# An antibody Fv against a flavobacterial monooxygenase

The starting design is an antibody Fv that sits across helices and loops of an antibiotic biosynthesis monooxygenase from Flavobacteriia. All structures and binding changes described here are computed predictions, not measurements.

Target sequence: MNNLPEKPAYAVLFISEREVDPAPEGYPEMDDATMKEVSTIEGFIGFDVARTGKDGIFISYWRNVKAIEEWKHNKLHKAAKAEGHARWYDAYRTVICKIEHFDDFRRK

Starting design: VH: QVQLQESGPGLVKPSETLSLTCTVSGFSVSDSDWHWVRQAPGKGLEWLGVIRIDGSTDYNTPFTSRLTISVDTSKNQFSLKLSSVTAADTAVYYCARVKRRAFAHWGQGTLVTVSS VL: EIVLTQSPDFQSVTPKEKVTITCRASQSVGYMLHWYQQKPDQSPKLLIKHVDILESGIPSRFSGSGSGTDFTLTINSLEAEDAATYYCQQGQSLPLTFGQGTKLEIK

A model of the two together, with the target as the first chain:
């Protein structure tokens, strides 16, 4: 899991089943491009990801709702969501959470 | 146009407190995160800490017991206090604004010498 | 703490040559990697943000590439005004850290 440079106020969960393992055609390239793009959003803090076969959980951490809305309306992100809906995912779920408690530990 | 300018004493005695102020022009000090970075003569850049819009702070590990960063909204300034200084704290001190995790705006820097 | 290691520490270069400076992170920084130029007695100046996005006003001879742990700053056709010290910086985690710097001199 990644270190976060500040305490997040929001988390966005994207839970998915991709059509094929290890990845649908074009998926790695778009995933890479969207990760680069989201890194430019001011209120984006960081992410965690776990994948097992076709299944994935991606958690993004945000300072505020404004940053989440900016990302929702991002042109590259919209294109990636459209491609995912049409081709890459058999199922997915998006959950936007306000964080009520955050605690972080890493053994040295 | 955001402009940052450091001010404060250029000479500080060992064991005393180094105190610097950054005056912000063209932008409200209340609307951004603000950082301090220093550079010892002939050395690289060292991040000291941040004060965020919500008033929270984070300090680099070696400075957690000695560093205080604060904001004065009435003067549109933020400041640095570093206690118990030694010769190792001699450096050029920069105030900076981070935008999208990059240091986009820097002050001109002010040299602080720690000497008897 | 994420350590950034630049290579080389120092390079003496001829004008119009291509210059490559590397930055290696001790763990992944994703795309939160930035490059700065610092001339003597001046503040650092942001050149490239998020690996490969040129800051406004920066000449197109500067470019960046990489991801994760390995990053490169490239100067195509070096000019005399590019003599400076160059730093990479990661924004992925606290503490924010800089590379040790790469000094470029003109022959």

Numbering runs sequentially along each chain and follows no antibody scheme. Binder residues carry VH or VL, and residues without a prefix belong to the target.

VL covers the helical stretch from Asp32 to Thr40 and also reaches Pro5. The third VH loop, CDR-H3, lies along the target loop around Glu42 and Phe44, while the other two VH loops meet Glu6 and Arg63. Each mutant is made from, and compared with, the best design so far, called the reference.

## CDR-H3 and the neighbouring VL loops

VH Arg101Asn shortens an arginine that hydrogen-bonds to the backbone of Phe44 and Ile45 and rests against Ile45. This form of the binder is predicted to grip the target less tightly, and the reference stands. The mutant cannot be placed reliably, so lost reach is only a possible explanation in this setting.

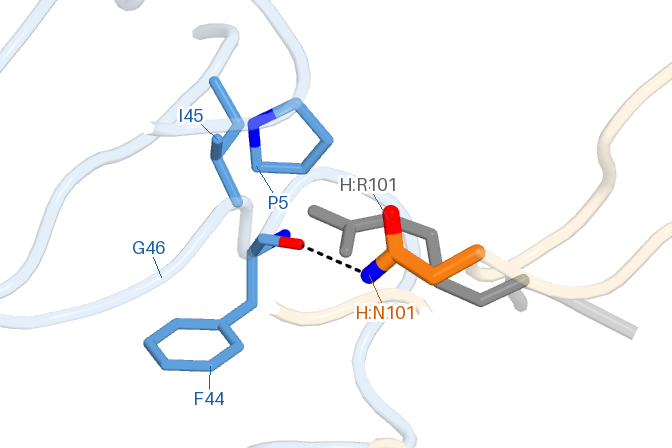
VH Arg101Asn near Pro5, Phe44 and Ile45, with the old side chain in gray, the new one in orange and target residues in blue. In every panel, a dashed line is a polar contact in that particular model; a bond that most other predictions lack is treated as absent in the text.

VL Gln92Glu puts a negative charge on a side chain that just grazes Asn2, Asn3 and Pro5. The computed verdict is a loss, so glutamine stays. No dependable pose emerges, but the two residues are so alike in shape that the charge or the missing amide donor is the likely cause.

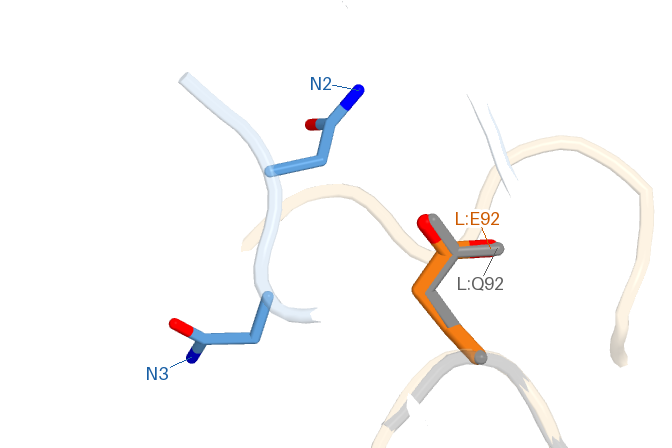
VL Gln92Glu, laid onto the reference pose, beside Asn2 and Asn3.

VH Asp33Tyr/VH Arg100Ser/VL Gly91Phe alters three loops. In the reference, VH Asp33 forms a salt bridge with Arg63, and VL Gly91 brushes Pro5. VH Arg100 lies against Thr40 and Glu42, and its backbone hydrogen-bonds to Glu42. The variant shows poorer predicted binding and is set aside. Its placement is uncertain, and the cost cannot be assigned to any one mutation.

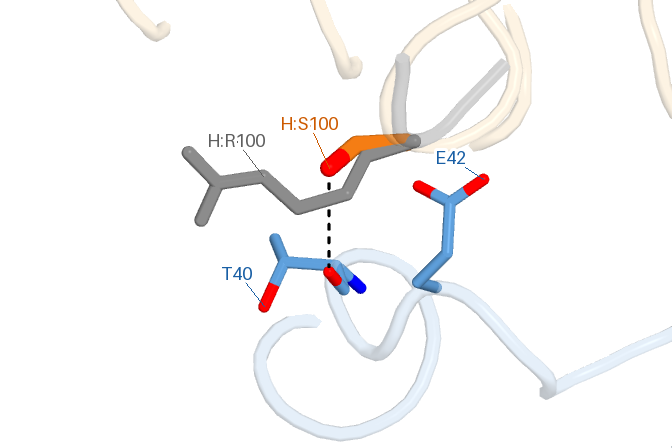
VH Arg100Ser with Thr40 and Glu42.

VH Val98Lys puts a long, positive side chain where valine makes only glancing contact with Glu42. It is expected to strengthen the complex and becomes the reference. The lysine itself hardly engages Glu42 either. However, VH Arg101 trades its Ile45 contacts for a bond to the Ser39 backbone and packing against Ser39 and Phe44, while VH Arg100 leaves Thr40. The benefit may therefore come indirectly, from how the loop settles.

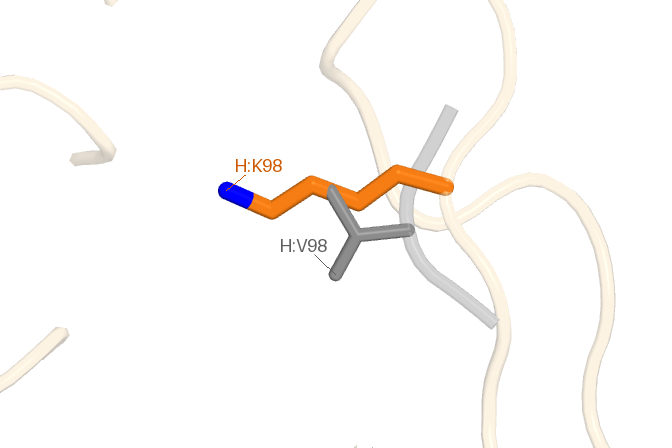
VH Val98Lys, with no target residue close enough to be drawn.

Next comes VH Arg101Asn/VH Ala102Val/VL Met32Arg. VH Arg101 now holds the backbone of Ser39 and Phe44, VH Ala102 has no steady target contact, and VL Met32 only skims Ser39. Following these mutations, the Fv is predicted to bind more strongly, and all three enter the reference.

The pose shifts. VL Arg32 bonds to the backbone of Ser39, Ile41 and Phe44, apparently taking over from the lost VH arginine, while the backbone of VH Asn101 bonds to Glu42. VH Lys98 gains a salt bridge with Glu42 and VH Arg100 gains one with Glu37, but VH Asp33 loses its bridge to Arg63. This mutant alone cannot tell us which mutation helps.

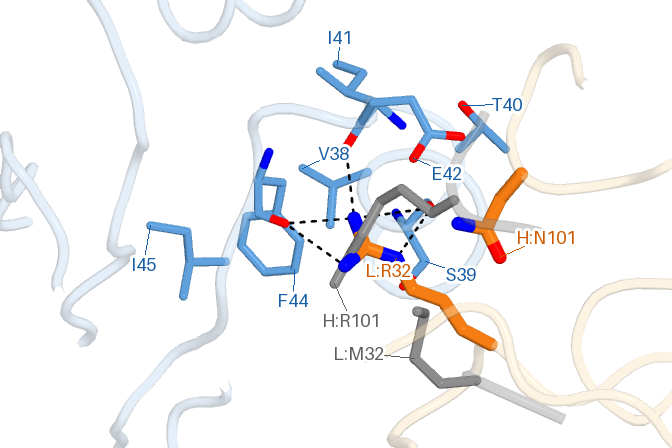
VH Arg101Asn and VL Met32Arg beside target residues including Ser39, Ile41, Glu42 and Phe44.

VL Arg32Met restores methionine, giving up the arginine's bonds to the Ser39, Ile41 and Phe44 backbone. The prediction rates this variant beneficial, making it the reference. Methionine nestles against Ser39 and Phe44. VH Asp33 regains Arg63 and VH Arg52 recovers a bond to the Pro5 backbone, although the new bridges to Glu42 and Glu37 disappear.

Methionine may allow a better fit across the whole site. The preceding gain evidently does not need VL Arg32, since VH Arg101Asn/Ala102Val improves the design without it. Because VH Arg101Asn alone does worse in the starting design, its effect seems to depend on VH Lys98, VH Val102 or both.

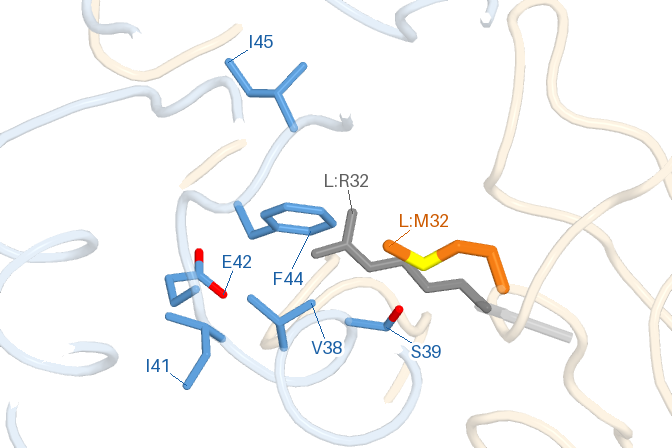
VL Arg32Met beside target residues including Ser39, Ile41 and Phe44.

## Along the target helix and its N-terminal loop

VL Tyr31Arg replaces a ring that lies on Met35 and Lys36. This form is predicted to grip the target far less tightly and is dropped. There is no trustworthy pose, but arginine plausibly sacrifices flat packing surface while bringing a positive charge close to Lys36.

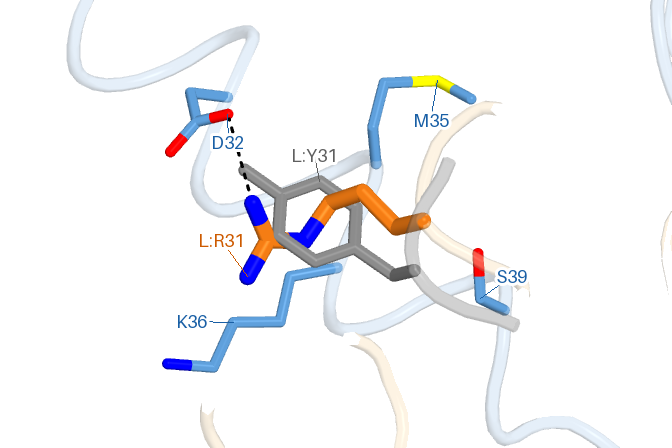
VL Tyr31Arg with Asp32, Met35, Lys36 and Ser39.

VH Asn101Gln lengthens an amide residue that now hydrogen-bonds to the Ser39 backbone. The computed verdict is neutral, and asparagine is retained. Glutamine bonds to the backbone of Ile41 and Phe44 instead, and VL Tyr31 picks up contacts with Asp32. This stretch of backbone seems to offer alternative partners of similar value.

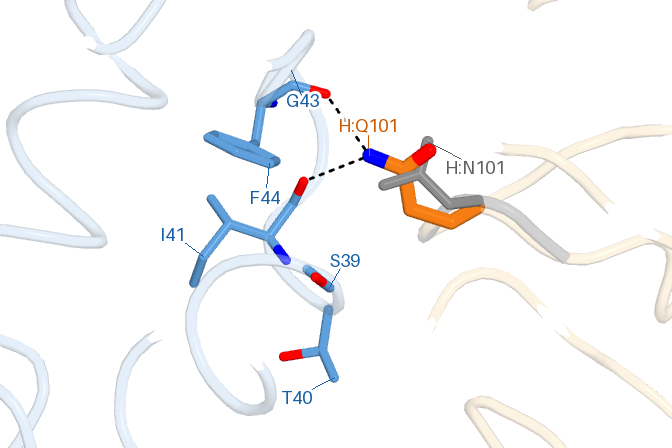
VH Asn101Gln with Ser39, Thr40, Ile41, Gly43 and Phe44.

VL Gln92Leu puts a hydrophobic side chain where glutamine lightly touches Asn3 and Pro5. The variant shows much poorer predicted binding and is not kept. It has no reliable pose, and such faint contacts do not explain so large a loss. Since glutamate also does worse, the neutral amide may help shape CDR-L3.

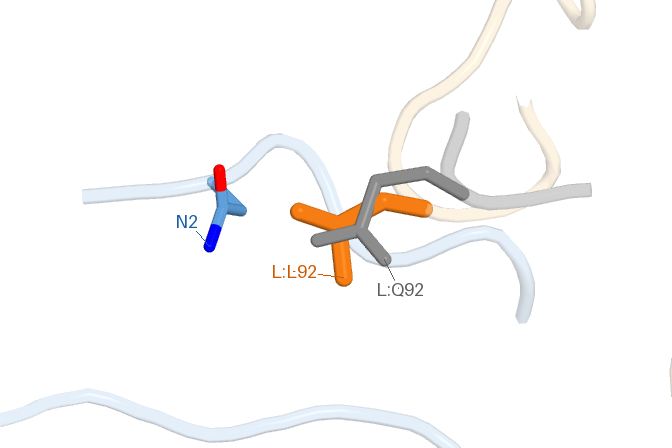
VL Gln92Leu next to Asn2.

VL Asp52Tyr/Gln92Tyr/Leu94Val changes that glutamine again, along with an aspartate salt-bridged to Lys36 and a leucine resting on Pro5. Together the mutations are expected to weaken the complex greatly, so the reference is unchanged. The new contacts cannot be read with confidence. Losing VL Gln92 is a reasonable suspect, but any of the three could contribute.

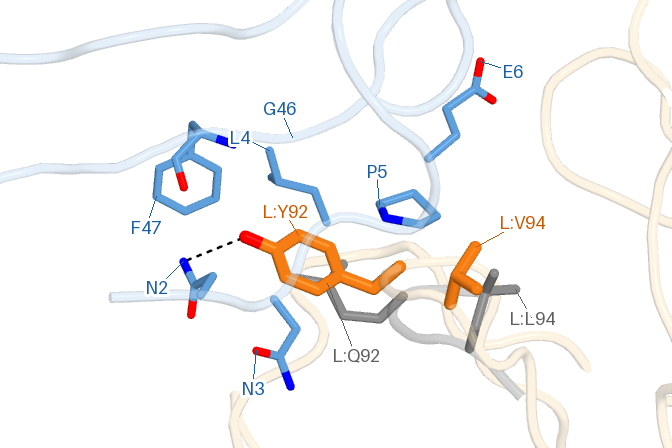
VL Gln92Tyr/Leu94Val with Asn2 through Glu6, Gly46 and Phe47.

VL Asp52Tyr alone removes the carboxylate that pairs with Lys36 and lies against it. Following this mutation, the Fv is predicted to bind more weakly, and aspartate stays. Tyrosine still touches Lys36 but cannot form the salt bridge, which probably explains the loss despite new bonds from VL Tyr31 to Asp32 and from VL Gln92 to the Asn3 backbone. The triple mutant falls further, suggesting that its CDR-L3 mutations add their own cost.

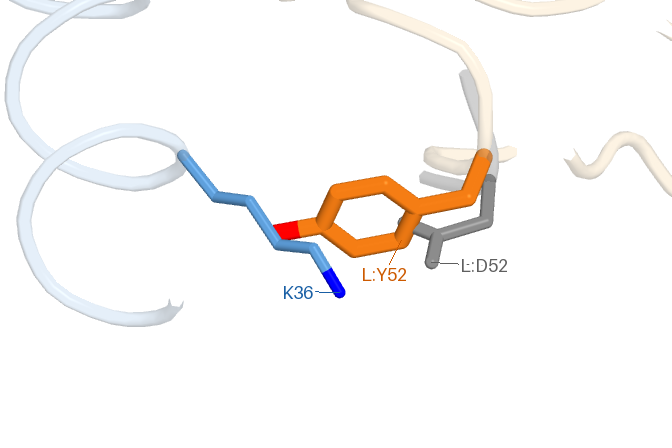
VL Asp52Tyr next to Lys36.

VL Ile53Lys adds a charge at the adjacent position, where isoleucine leans on Lys36. The prediction rates this variant inconsequential, and it is not carried forward. Lysine lies against Thr40 instead, while VH Asn101 gains a bond to the Phe44 backbone and VL Tyr31 gains one to Asp32. The exchanges appear to balance.

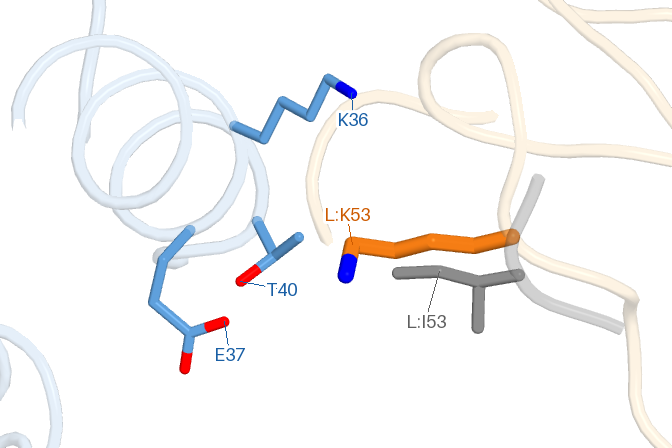
VL Ile53Lys with Lys36, Glu37 and Thr40.

## The Glu6 and Arg63 patch, CDR-H3 and CDR-L1

VH Asp33Leu removes a negative charge that pairs with Arg63 but also sits close to the like-charged Glu6. This form is predicted to grip the target far less tightly and is discarded. No clear pose is available, but the salt bridge seems to be worth more than any relief from repulsion.

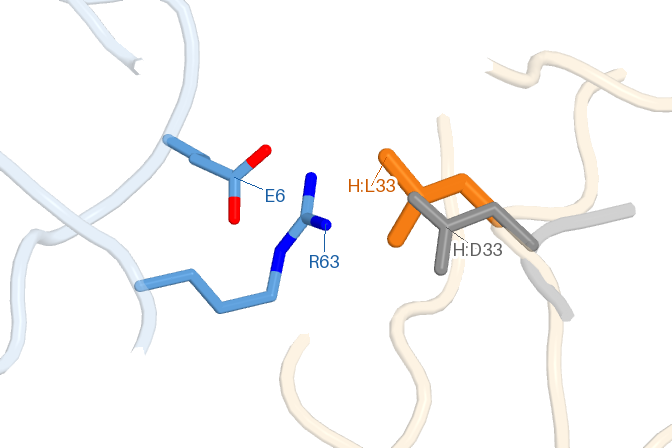
VH Asp33Leu with Glu6 and Arg63.

VH Phe103Leu trims a CDR-H3 residue that has no steady contact with the target. The computed verdict is a gain, and the mutant becomes the reference. Leucine makes no steady contact either. Elsewhere, VH Lys98 forms a salt bridge with Glu6 while coming near Arg63, VH Asn101 adds a bond to the Ile41 backbone, and VL Ile53 leaves Lys36. The smaller side chain may let the loop position its polar residues better.

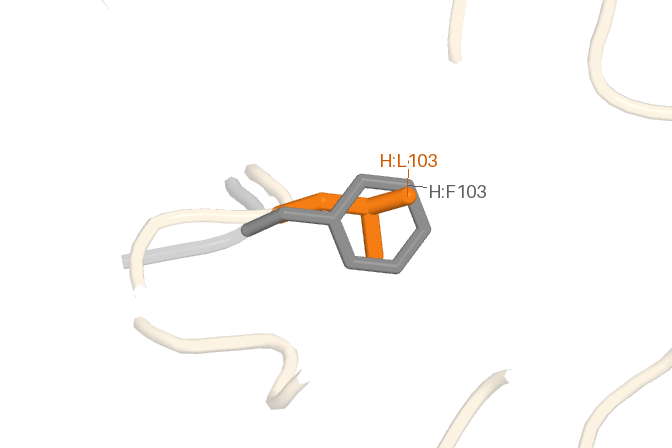
VH Phe103Leu, with no target residue near enough to be drawn.

VL Tyr31Asp swaps the ring covering Met35 and Lys36 for a short acidic group. The variant shows much poorer predicted binding, so tyrosine remains. Its pose is unresolved. With both charges faring badly here, lost aromatic packing is the simplest shared explanation.

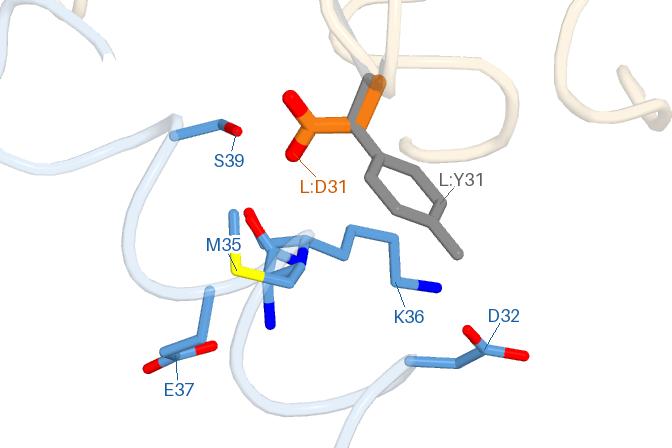
VL Tyr31Asp, laid onto the reference pose, with Asp32, Met35, Lys36, Glu37 and Ser39.

VH Asp33His puts a polar ring in place of the aspartate that pairs with Arg63 near Glu6. It is expected to weaken the complex greatly and is set aside. Histidine hydrogen-bonds to both target residues and presses against Arg63. Yet the aspartate's salt bridge is gone, and VH Arg52 and VH Lys98 lose theirs with Glu6. Taken with the leucine result, this suggests that aspartate holds a network of alternating charges together.

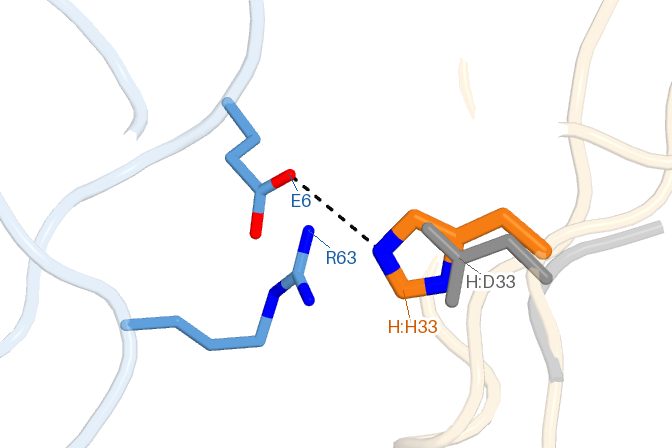
VH Asp33His with Glu6 and Arg63.

VH Arg52Tyr replaces an arginine that bonds to the Pro5 backbone, lies against Glu6 in a salt bridge, and sits near the like-charged Arg63. Following this mutation, the Fv is predicted to bind more weakly, so arginine stays. Tyrosine keeps only the packing against Glu6, which apparently cannot replace the polar contacts.

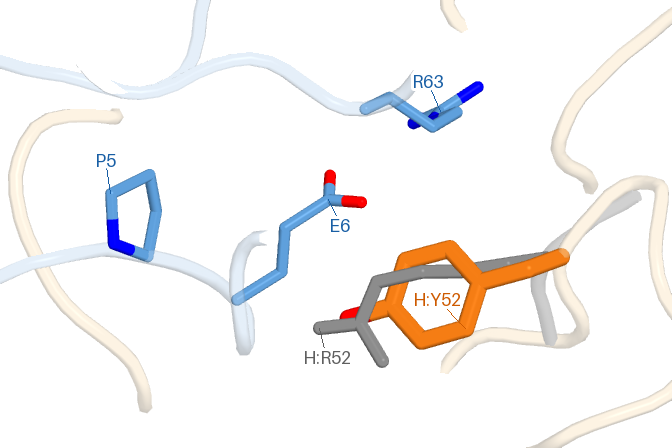
VH Arg52Tyr with Pro5, Glu6 and Arg63.

## The interface as a whole

The best design carries VH Val98Lys/Arg101Asn/Ala102Val/Phe103Leu, all in CDR-H3, with VL as it began. Its predicted binding is far better than that of the starting design, and its interface is modelled with confidence.

Final design: VH: QVQLQESGPGLVKPSETLSLTCTVSGFSVSDSDWHWVRQAPGKGLEWLGVIRIDGSTDYNTPFTSRLTISVDTSKNQFSLKLSSVTAADTAVYYCARKKRNVLAHWGQGTLVTVSS VL: EIVLTQSPDFQSVTPKEKVTITCRASQSVGYMLHWYQQKPDQSPKLLIKHVDILESGIPSRFSGSGSGTDFTLTINSLEAEDAATYYCQQGQSLPLTFGQGTKLEIK

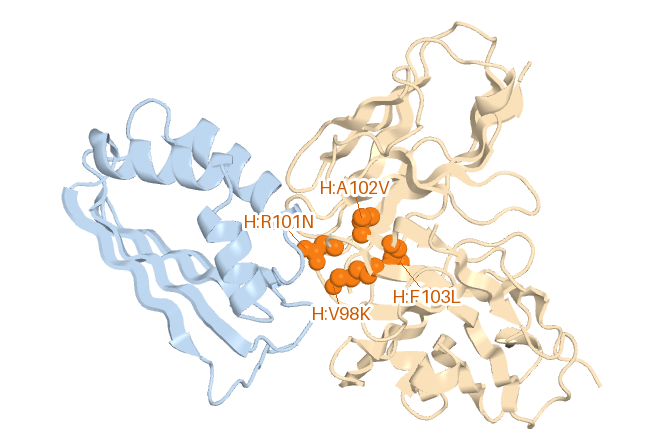
The whole final complex, with the target in pale blue, the binder in pale orange and side chains that differ from the start as orange spheres.

At Glu6 and Arg63, the predictions favor complementary charges: VH Asp33 for Arg63, and VH Arg52 and VH Lys98 for Glu6. Along the helix they favor an aromatic ring at VL 31 over Met35 and Lys36, an acid at VL 52 for Lys36, and methionine over arginine at VL 32, against Ser39 and Phe44.

The backbone from Ser39 to Phe44 suits a hydrogen-bonding residue at VH 101, where asparagine and glutamine serve about equally alongside VH Lys98 and VH Val102. Leucine is preferred to phenylalanine at VH 103. VH Arg100 meets Thr40, Glu42 and Glu70, VL His50 covers Ser39 and Thr40, and VL Ser93 and VL Leu94 touch Asn3 and Pro5 respectively, though none of these binder residues is tested alone.

VL 53 tolerates lysine, but the predictions argue against a charge at VL 31, against uncharged replacements at VH 33, VH 52 or VL 52, and against replacing VL Gln92, however little of the target it touches.